Q: The target is a PadR family transcriptional regulator from the Terrabacteria group: MDNQLKKGFLETCVLANLKKADSYGYKIIQEITPLIKTSESTLYPVLRRLEDKKLVSTYSKEYNGRLRKYYQLTATGNKKLNEFKKEAEHITHIMDYILEKGGPYE

The starting antibody Fv, numbered sequentially along each chain, is: VH: EVQLLESGGGLVQPGGSLRLSCAASGFTFSNFSMSWVRQAPGKGLEWVSAIKYIGGSTYYADSVKGRFTISRDNSKNTLYLQMNSLRAEDTAVYYCARAWTDDGWSFDLWGRGTLVTVSS VL: QSVLTQPPSVSAAPGQKVTISCSGSSSNIGDYDVSWYQQLPGTAPKLLIYDNNKRPSGIPDRFSGSKSGTSATLGITGLQTGDEADYYCGTQGDSFETWVFGGGTKLTVL

Predicted complex (target, then binder):
């Protein structure tokens, strides 16, 4: 997968993951990797960018004596995710065209 | 009393080998990523190596890759640094440091250091 | 040459304010959180600031941190003679897997 295309989908995958529940870096990597291959070196800059854009926020809690940073979807982040979801049918139609999934009429 | 104590430093000739140990006490050692940081006499801090608490992943500064090996024994609450092919520029006080933050290497606990001198 | 640039020294009188800068790049300070360490003469380093601007328990609030773009700053107010030390910034290097320190700043309280 092209790296720029991968980065665009990765941001949205992170927002969708955080919609389910607040999460932390290692857990986000584990849950997203089956969909889109990623690493700590790829993910943490993405999380920083999402925080800078205020699409996510952070807080910290103790876990096993360590300080664990959690990421939380913001209202602005949820709005951004919903905008992507509104385009999902259009994207699916484009992908069907690209993959030649139309019937004989098409 | 939460502490880290380094040992194994000393005088060694160029090309020689030395193994450093760091004994941890007062906390659950296996829950923490650990690091070695060194400081040459009169110089600044230089990160050397780290080992994660999960998965056993190890990381090295370019200056020591291929010569140094970090390891840990959780049953003995001990961190190790195996140093091979030693050079004069490896002369430093070597600190053991505990990573406090889960992601992002903020070192909240340090030992007193052990001196390694590489000299003919 | 450290990839994180700090002034070699700063000085100020007791009771005054001083700032110590740490300049990096988008691939280190821009991407990752910054921590600061105090090293008193003859002692091991001590964590002073984590996550750019947060203090561990026991660090007085006259120590502060901030980060903007590719630079970080340590601020110290109400300077005391006991604050004479070397100060280091640190962050991940060009990737999550590596760590780097700044070259250090010697603070003198005159």

A: The complexes described here are computer models, so every binding outcome is a prediction rather than a measurement.

Q: What happens with heavy-chain D102G plus light-chain Y50G and S95M?

A: Predicted affinity is much lower than for the parent, the starting design, and no reliable complex emerges. In CDR-H3, D102 forms salt bridges with target R66 and R68 and a backbone hydrogen bond with L67, all on one strand. Framework Y50 also rests against L67, while CDR-L3's S95 only grazes target S41. The glycines remove charge and packing, probably weakening the hold on that strand.

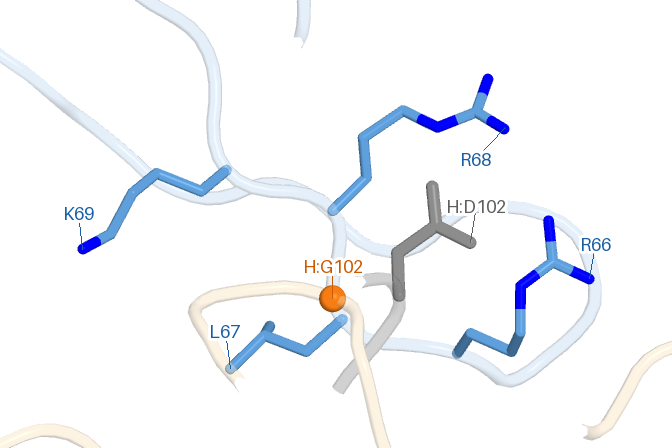
Heavy-chain D102G is overlaid on the parent's pose near target R66, L67 and R68, with the old side chain gray, the new orange and target residues blue. In every panel, a dashed line is a polar contact in that particular model; a bond that most other predictions lack is treated as absent in the text.

Q: How about heavy-chain D103Y with light-chain Y50H and F96L?

A: This candidate has far lower predicted affinity and no dependable pose. CDR-H3's D103 hydrogen-bonds to target Y44, and CDR-L3's F96 lies against helical E40, S41 and Y44. Tyrosine may crowd the first site, leucine underfill the second, and histidine cover L67 less well, but their effects cannot be separated.

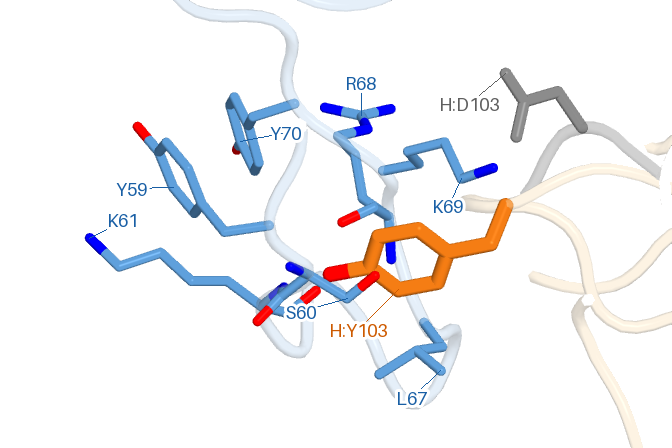
Heavy-chain D103Y is overlaid on the parent's pose near target L67, R68 and K69.

Q: And heavy-chain T101F with light-chain S95L?

A: Predicted affinity falls steeply, leaving the placement uncertain. T101 in CDR-H3 nestles against target L67, where a phenyl ring may not fit, though the light-chain leucine could also contribute.

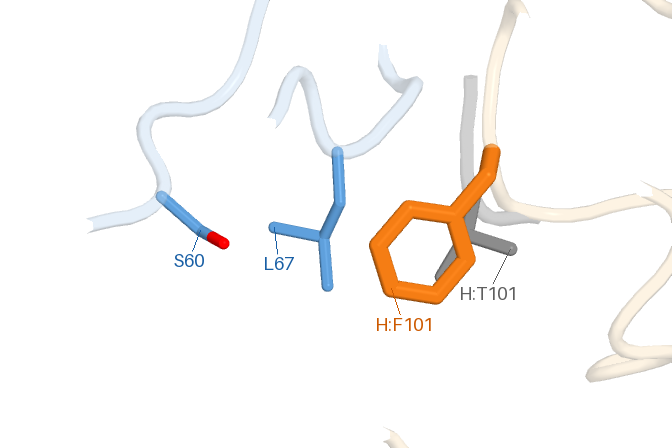
Heavy-chain T101F is shown with target S60 and L67.

Q: What do heavy-chain F32V and light-chain D31W and Y32F do?

A: They give much lower predicted affinity, without a trustworthy complex. F32 in CDR-H1 covers target G65 and R66, and valine has less reach. The CDR-L1 pair sits against target P45, where added bulk or a missing hydroxyl might be costly.

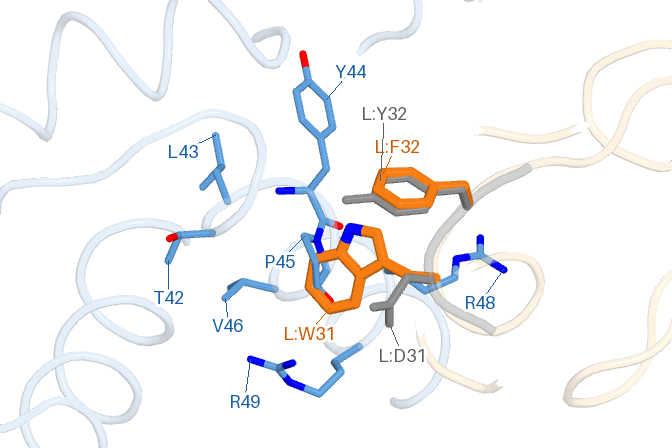
Light-chain D31W and Y32F are overlaid on the parent's pose around target Y44, P45 and R48.

Q: What about heavy-chain Y53F with light-chain E97D?

A: Predicted affinity is about unchanged, and the parent stays. In CDR-H2, F53 still packs against target R66 but loses tyrosine's hydrogen bond. In CDR-L3, D97 gives up the bond to target S41 and sits near the similarly charged E40. Neither hydrogen bond appears essential.

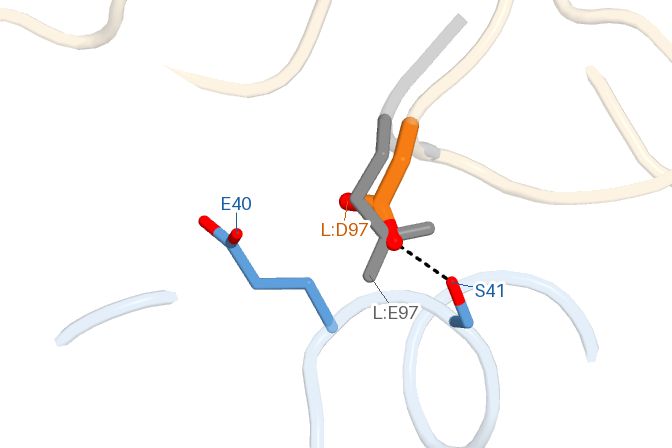
Light-chain E97D is shown beside target E40 and S41.

Q: Suppose heavy-chain T101H joins light-chain D33E, K54G and F96Y?

A: Predicted affinity is far lower, with no convincing pose. CDR-L1's D33 pairs with target K69, and CDR-L2's K54 merely brushes S60. Glutamate keeps the charge but adds length, while histidine and tyrosine enlarge residues that pack against L67 and the E40–Y44 stretch, so crowding is plausible.

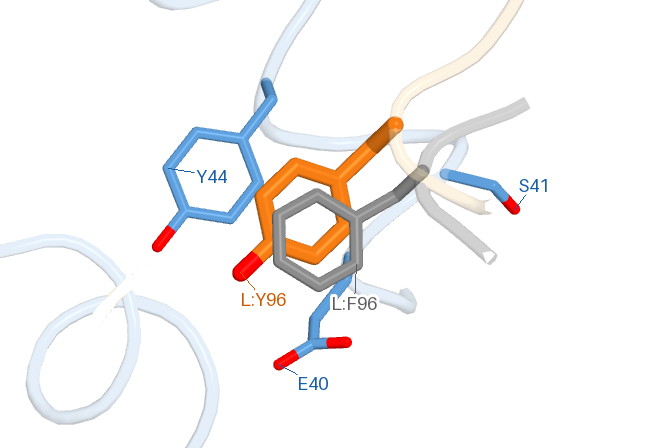
Light-chain F96Y is shown with target E40, S41 and Y44.

Q: How do heavy-chain F32M, Y53F and D102W fare with light-chain D51E?

A: Much lower affinity is predicted, and the binding geometry is unresolved. Tryptophan cannot replace D102's salt bridges to the target arginines, a likely cost, and methionine removes the ring over G65. Y53F appears tolerable from earlier, and CDR-L2's D51 only skims target S60 and K69.

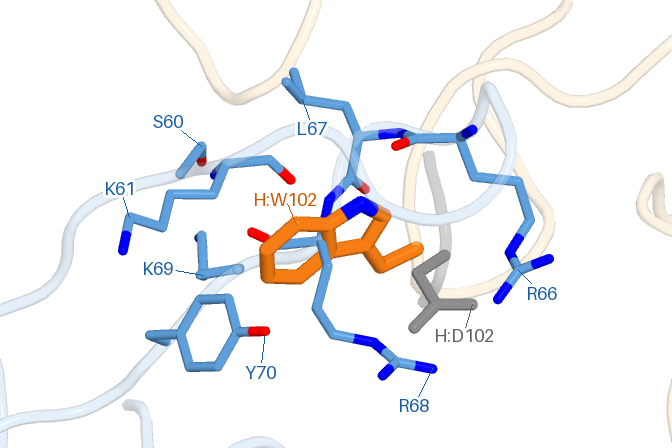
Heavy-chain D102W is overlaid on the parent's pose near target R66, L67 and R68.

Q: What follows from heavy-chain W100D and T101A?

A: A large drop in predicted affinity, with no reliable pose. These CDR-H3 residues both pack against target L67, and W100 bonds to its backbone. A charged aspartate and a small alanine probably offer that leucine too little hydrophobic surface.

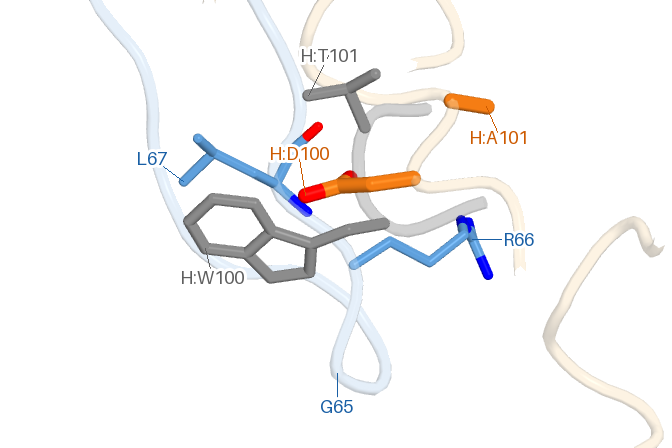
Heavy-chain W100D and T101A are overlaid on the parent's pose beside target G65, R66 and L67.

Q: And heavy-chain K52N with light-chain Y32L?

A: Predicted affinity comes out far lower, and the complex is uncertain. Asparagine cannot make CDR-H2 K52's salt bridge to target E40, and leucine lacks the flat ring that suits packing against P45. Either could matter.

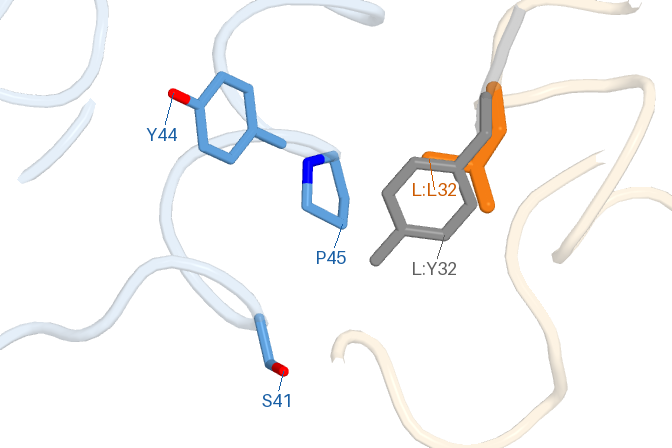
Light-chain Y32L is overlaid on the parent's pose near target S41, Y44 and P45.

Q: What about heavy-chain F32L, Y59H and D102R with light-chain K54R?

A: Predicted affinity is much lower, with no credible placement. R102 would bring positive charge to target R66 and R68, making repulsion a reasonable suspect. F32 also loses its ring, whereas CDR-H2's Y59 and light-chain K54 have only marginal contacts to lose.

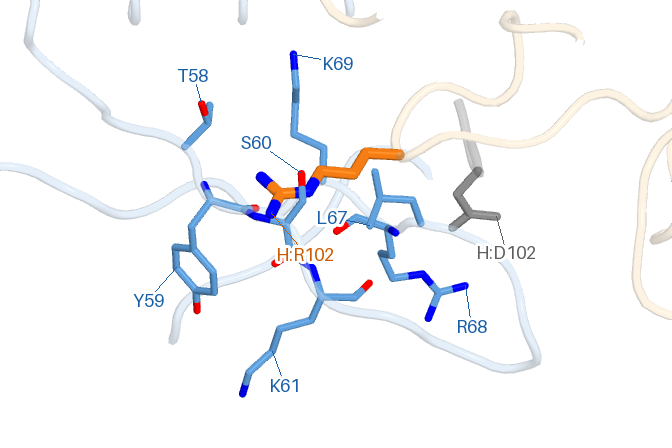
Heavy-chain D102R is overlaid on the parent's pose near target L67, R68 and K69.

Q: How does the candidate with heavy-chain I54R and G55R and light-chain E97D do?

A: Its predicted affinity is higher, and it becomes the parent. In CDR-H2, R54 keeps isoleucine's packing against target Y26, while R55 hydrogen-bonds to that tyrosine where glycine had no lasting contact. This may outweigh R54's proximity to the positive R68 and D97's exchange of its S41 bond for proximity to E40.

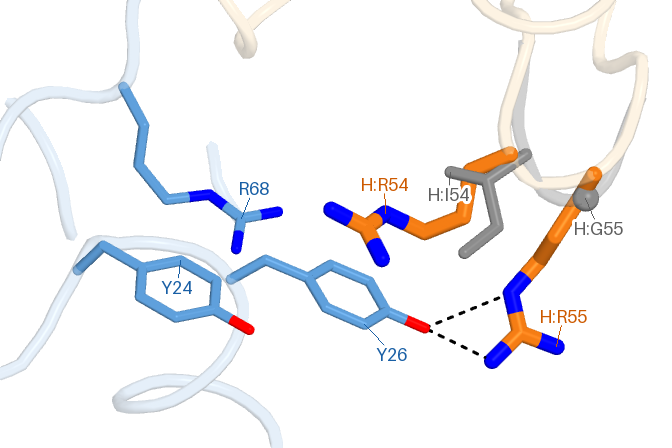
Heavy-chain I54R and G55R are shown with target Y24, Y26 and R68.

Q: What happens with heavy-chain K52D, Y53F and F107Y plus light-chain Q92P?

A: Predicted affinity rises, so these mutations are carried forward. The contacts do not explain why. K52 has already lost its E40 salt bridge in the parent, and position 52, CDR-H3's 107 and CDR-L3's 92 make no lasting target contact before or after. F53 packs against target R66 without the hydrogen bond, and R54 now lies near that positive residue too.

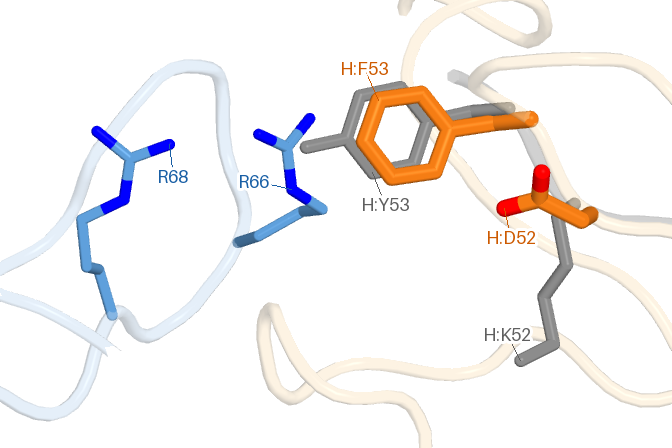
Heavy-chain Y53F and K52D are shown with target R66 and R68.

Q: And heavy-chain N31E, D102E and D103E with light-chain D31V?

A: Predicted affinity is far lower, and no dependable complex forms. The CDR-H3 glutamates retain their charge, so their extra length may misalign contacts with target R66, R68 and Y44. However, CDR-H1's N31, against target N64 and R66, and light-chain D31, against P45, change as well.

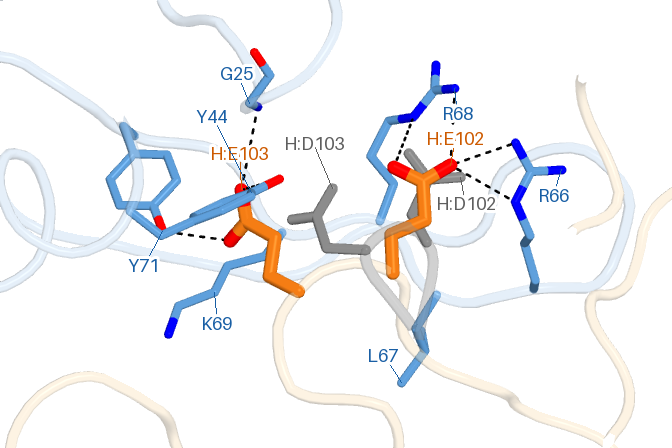
Heavy-chain D102E and D103E are shown with target Y44, R66, R68 and Y71.

Q: What do heavy-chain F53Y and R55T do alongside light-chain D51E?

A: They leave predicted affinity roughly level, and the parent is retained. Y53 regains its hydrogen bond to target R66, T55 packs against Y26 where R55 now only grazes it, and R54 escapes the nearby arginines. Conversely, E51 packs against K69 without D51's current salt bridge, light-chain D33 loses one it has acquired with R48, and heavy-chain D52 nears the negative E40. These changes may cancel.

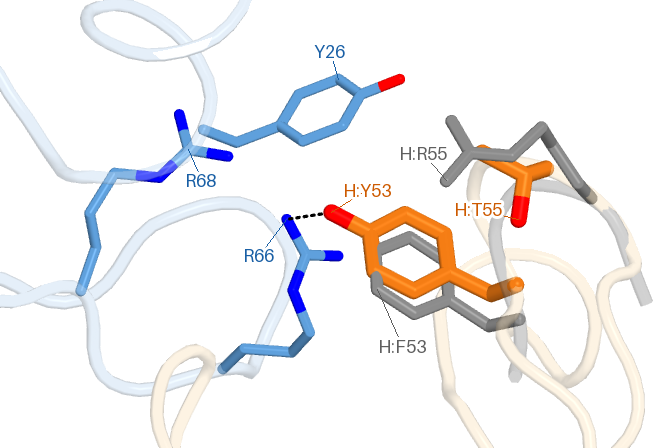
Heavy-chain F53Y and R55T are shown with target Y26, R66 and R68.

Q: How about heavy-chain R55V with light-chain D33Y?

A: Higher affinity is predicted, making this the parent. Y33 trades salt bridges with target R48 and K69 for packing against them and hydrogen bonds to R48 and E51. An aromatic ring suits those long side chains. Heavy-chain D103 also gains packing against target Y71, and light-chain K67 no longer sits near the like-charged R48. V55 makes no lasting contact, so Y33 is the likelier contributor, though it is not tested alone.

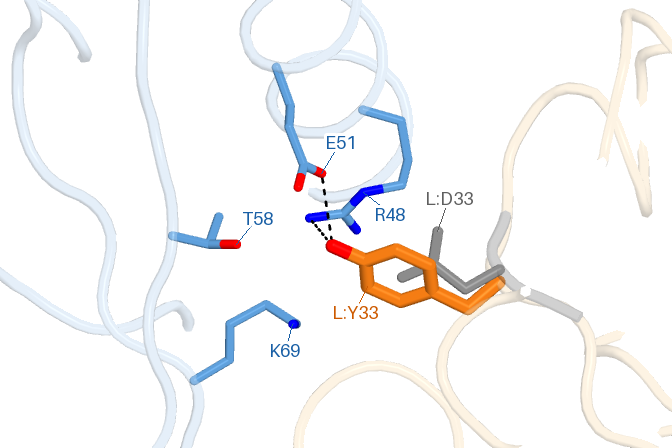
Light-chain D33Y is shown with target R48, E51 and K69.

Q: And heavy-chain R54L and W100I with light-chain S95L?

A: Predicted affinity ends up much lower. L54 still packs against target Y26, and L95, like serine, only brushes S41. I100 keeps its L67 contacts but loses the packing W100 has against R66 in this parent. Nearby, T101 slips off L67, and D102 loses its L67 backbone bond and R68 salt bridge. The tryptophan may therefore brace CDR-H3.

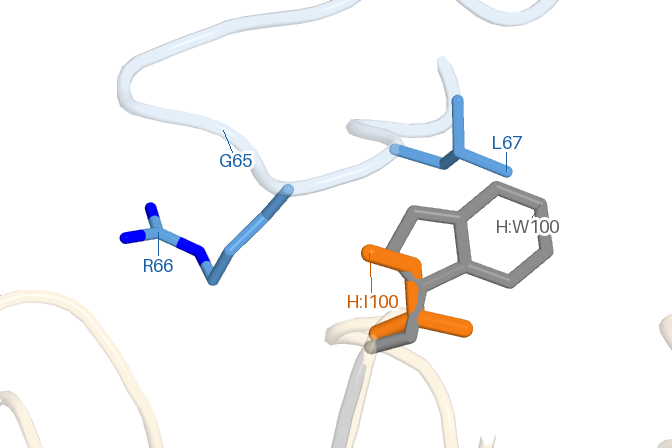
Heavy-chain W100I is shown with target G65, R66 and L67.

Q: Which design is best overall?

A: The candidate that adds R55V and D33Y, with a confidently modeled interface and far higher predicted affinity than the start. Altogether it carries heavy-chain K52D, Y53F, I54R, G55V and F107Y, and light-chain D33Y, Q92P and E97D: VH: EVQLLESGGGLVQPGGSLRLSCAASGFTFSNFSMSWVRQAPGKGLEWVSAIDFRVGSTYYADSVKGRFTISRDNSKNTLYLQMNSLRAEDTAVYYCARAWTDDGWSYDLWGRGTLVTVSS VL: QSVLTQPPSVSAAPGQKVTISCSGSSSNIGDYYVSWYQQLPGTAPKLLIYDNNKRPSGIPDRFSGSKSGTSATLGITGLQTGDEADYYCGTPGDSFDTWVFGGGTKLTVL

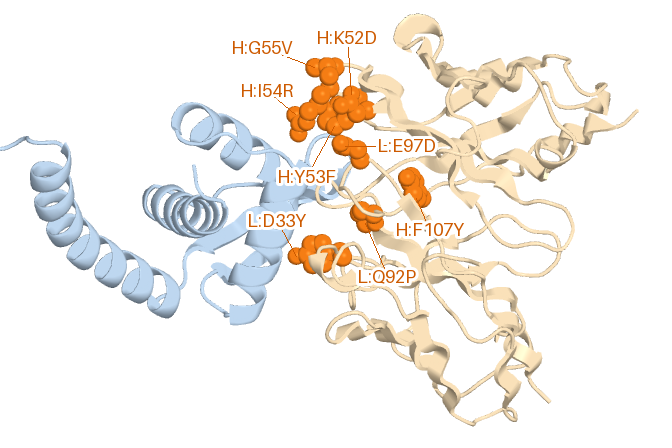
The final complex shows the target in pale blue, the binder in pale orange and side chains that differ from the start as orange spheres.

Q: What does this target want from a binder?

A: The predictions favor a firm hold on the target's R66–K69 strand. On the heavy chain, that means a large aromatic W100, a compact T101 against L67, and a short acidic D102 between R66 and R68, flanked by F32 over G65 and D103 bonding to Y44 and Y71. On the light chain, they favor aromatic side chains: Y32 against P45, Y33 against R48 and K69, Y50 against L67, and F96 against E40–Y44.

Heavy-chain 53 accepts phenylalanine or tyrosine, and 55 tolerates varied side chains. The models argue against shrinking W100, enlarging T101, or removing, reversing or extending D102's charge. Because mutations always come in groups, these preferences remain inferences.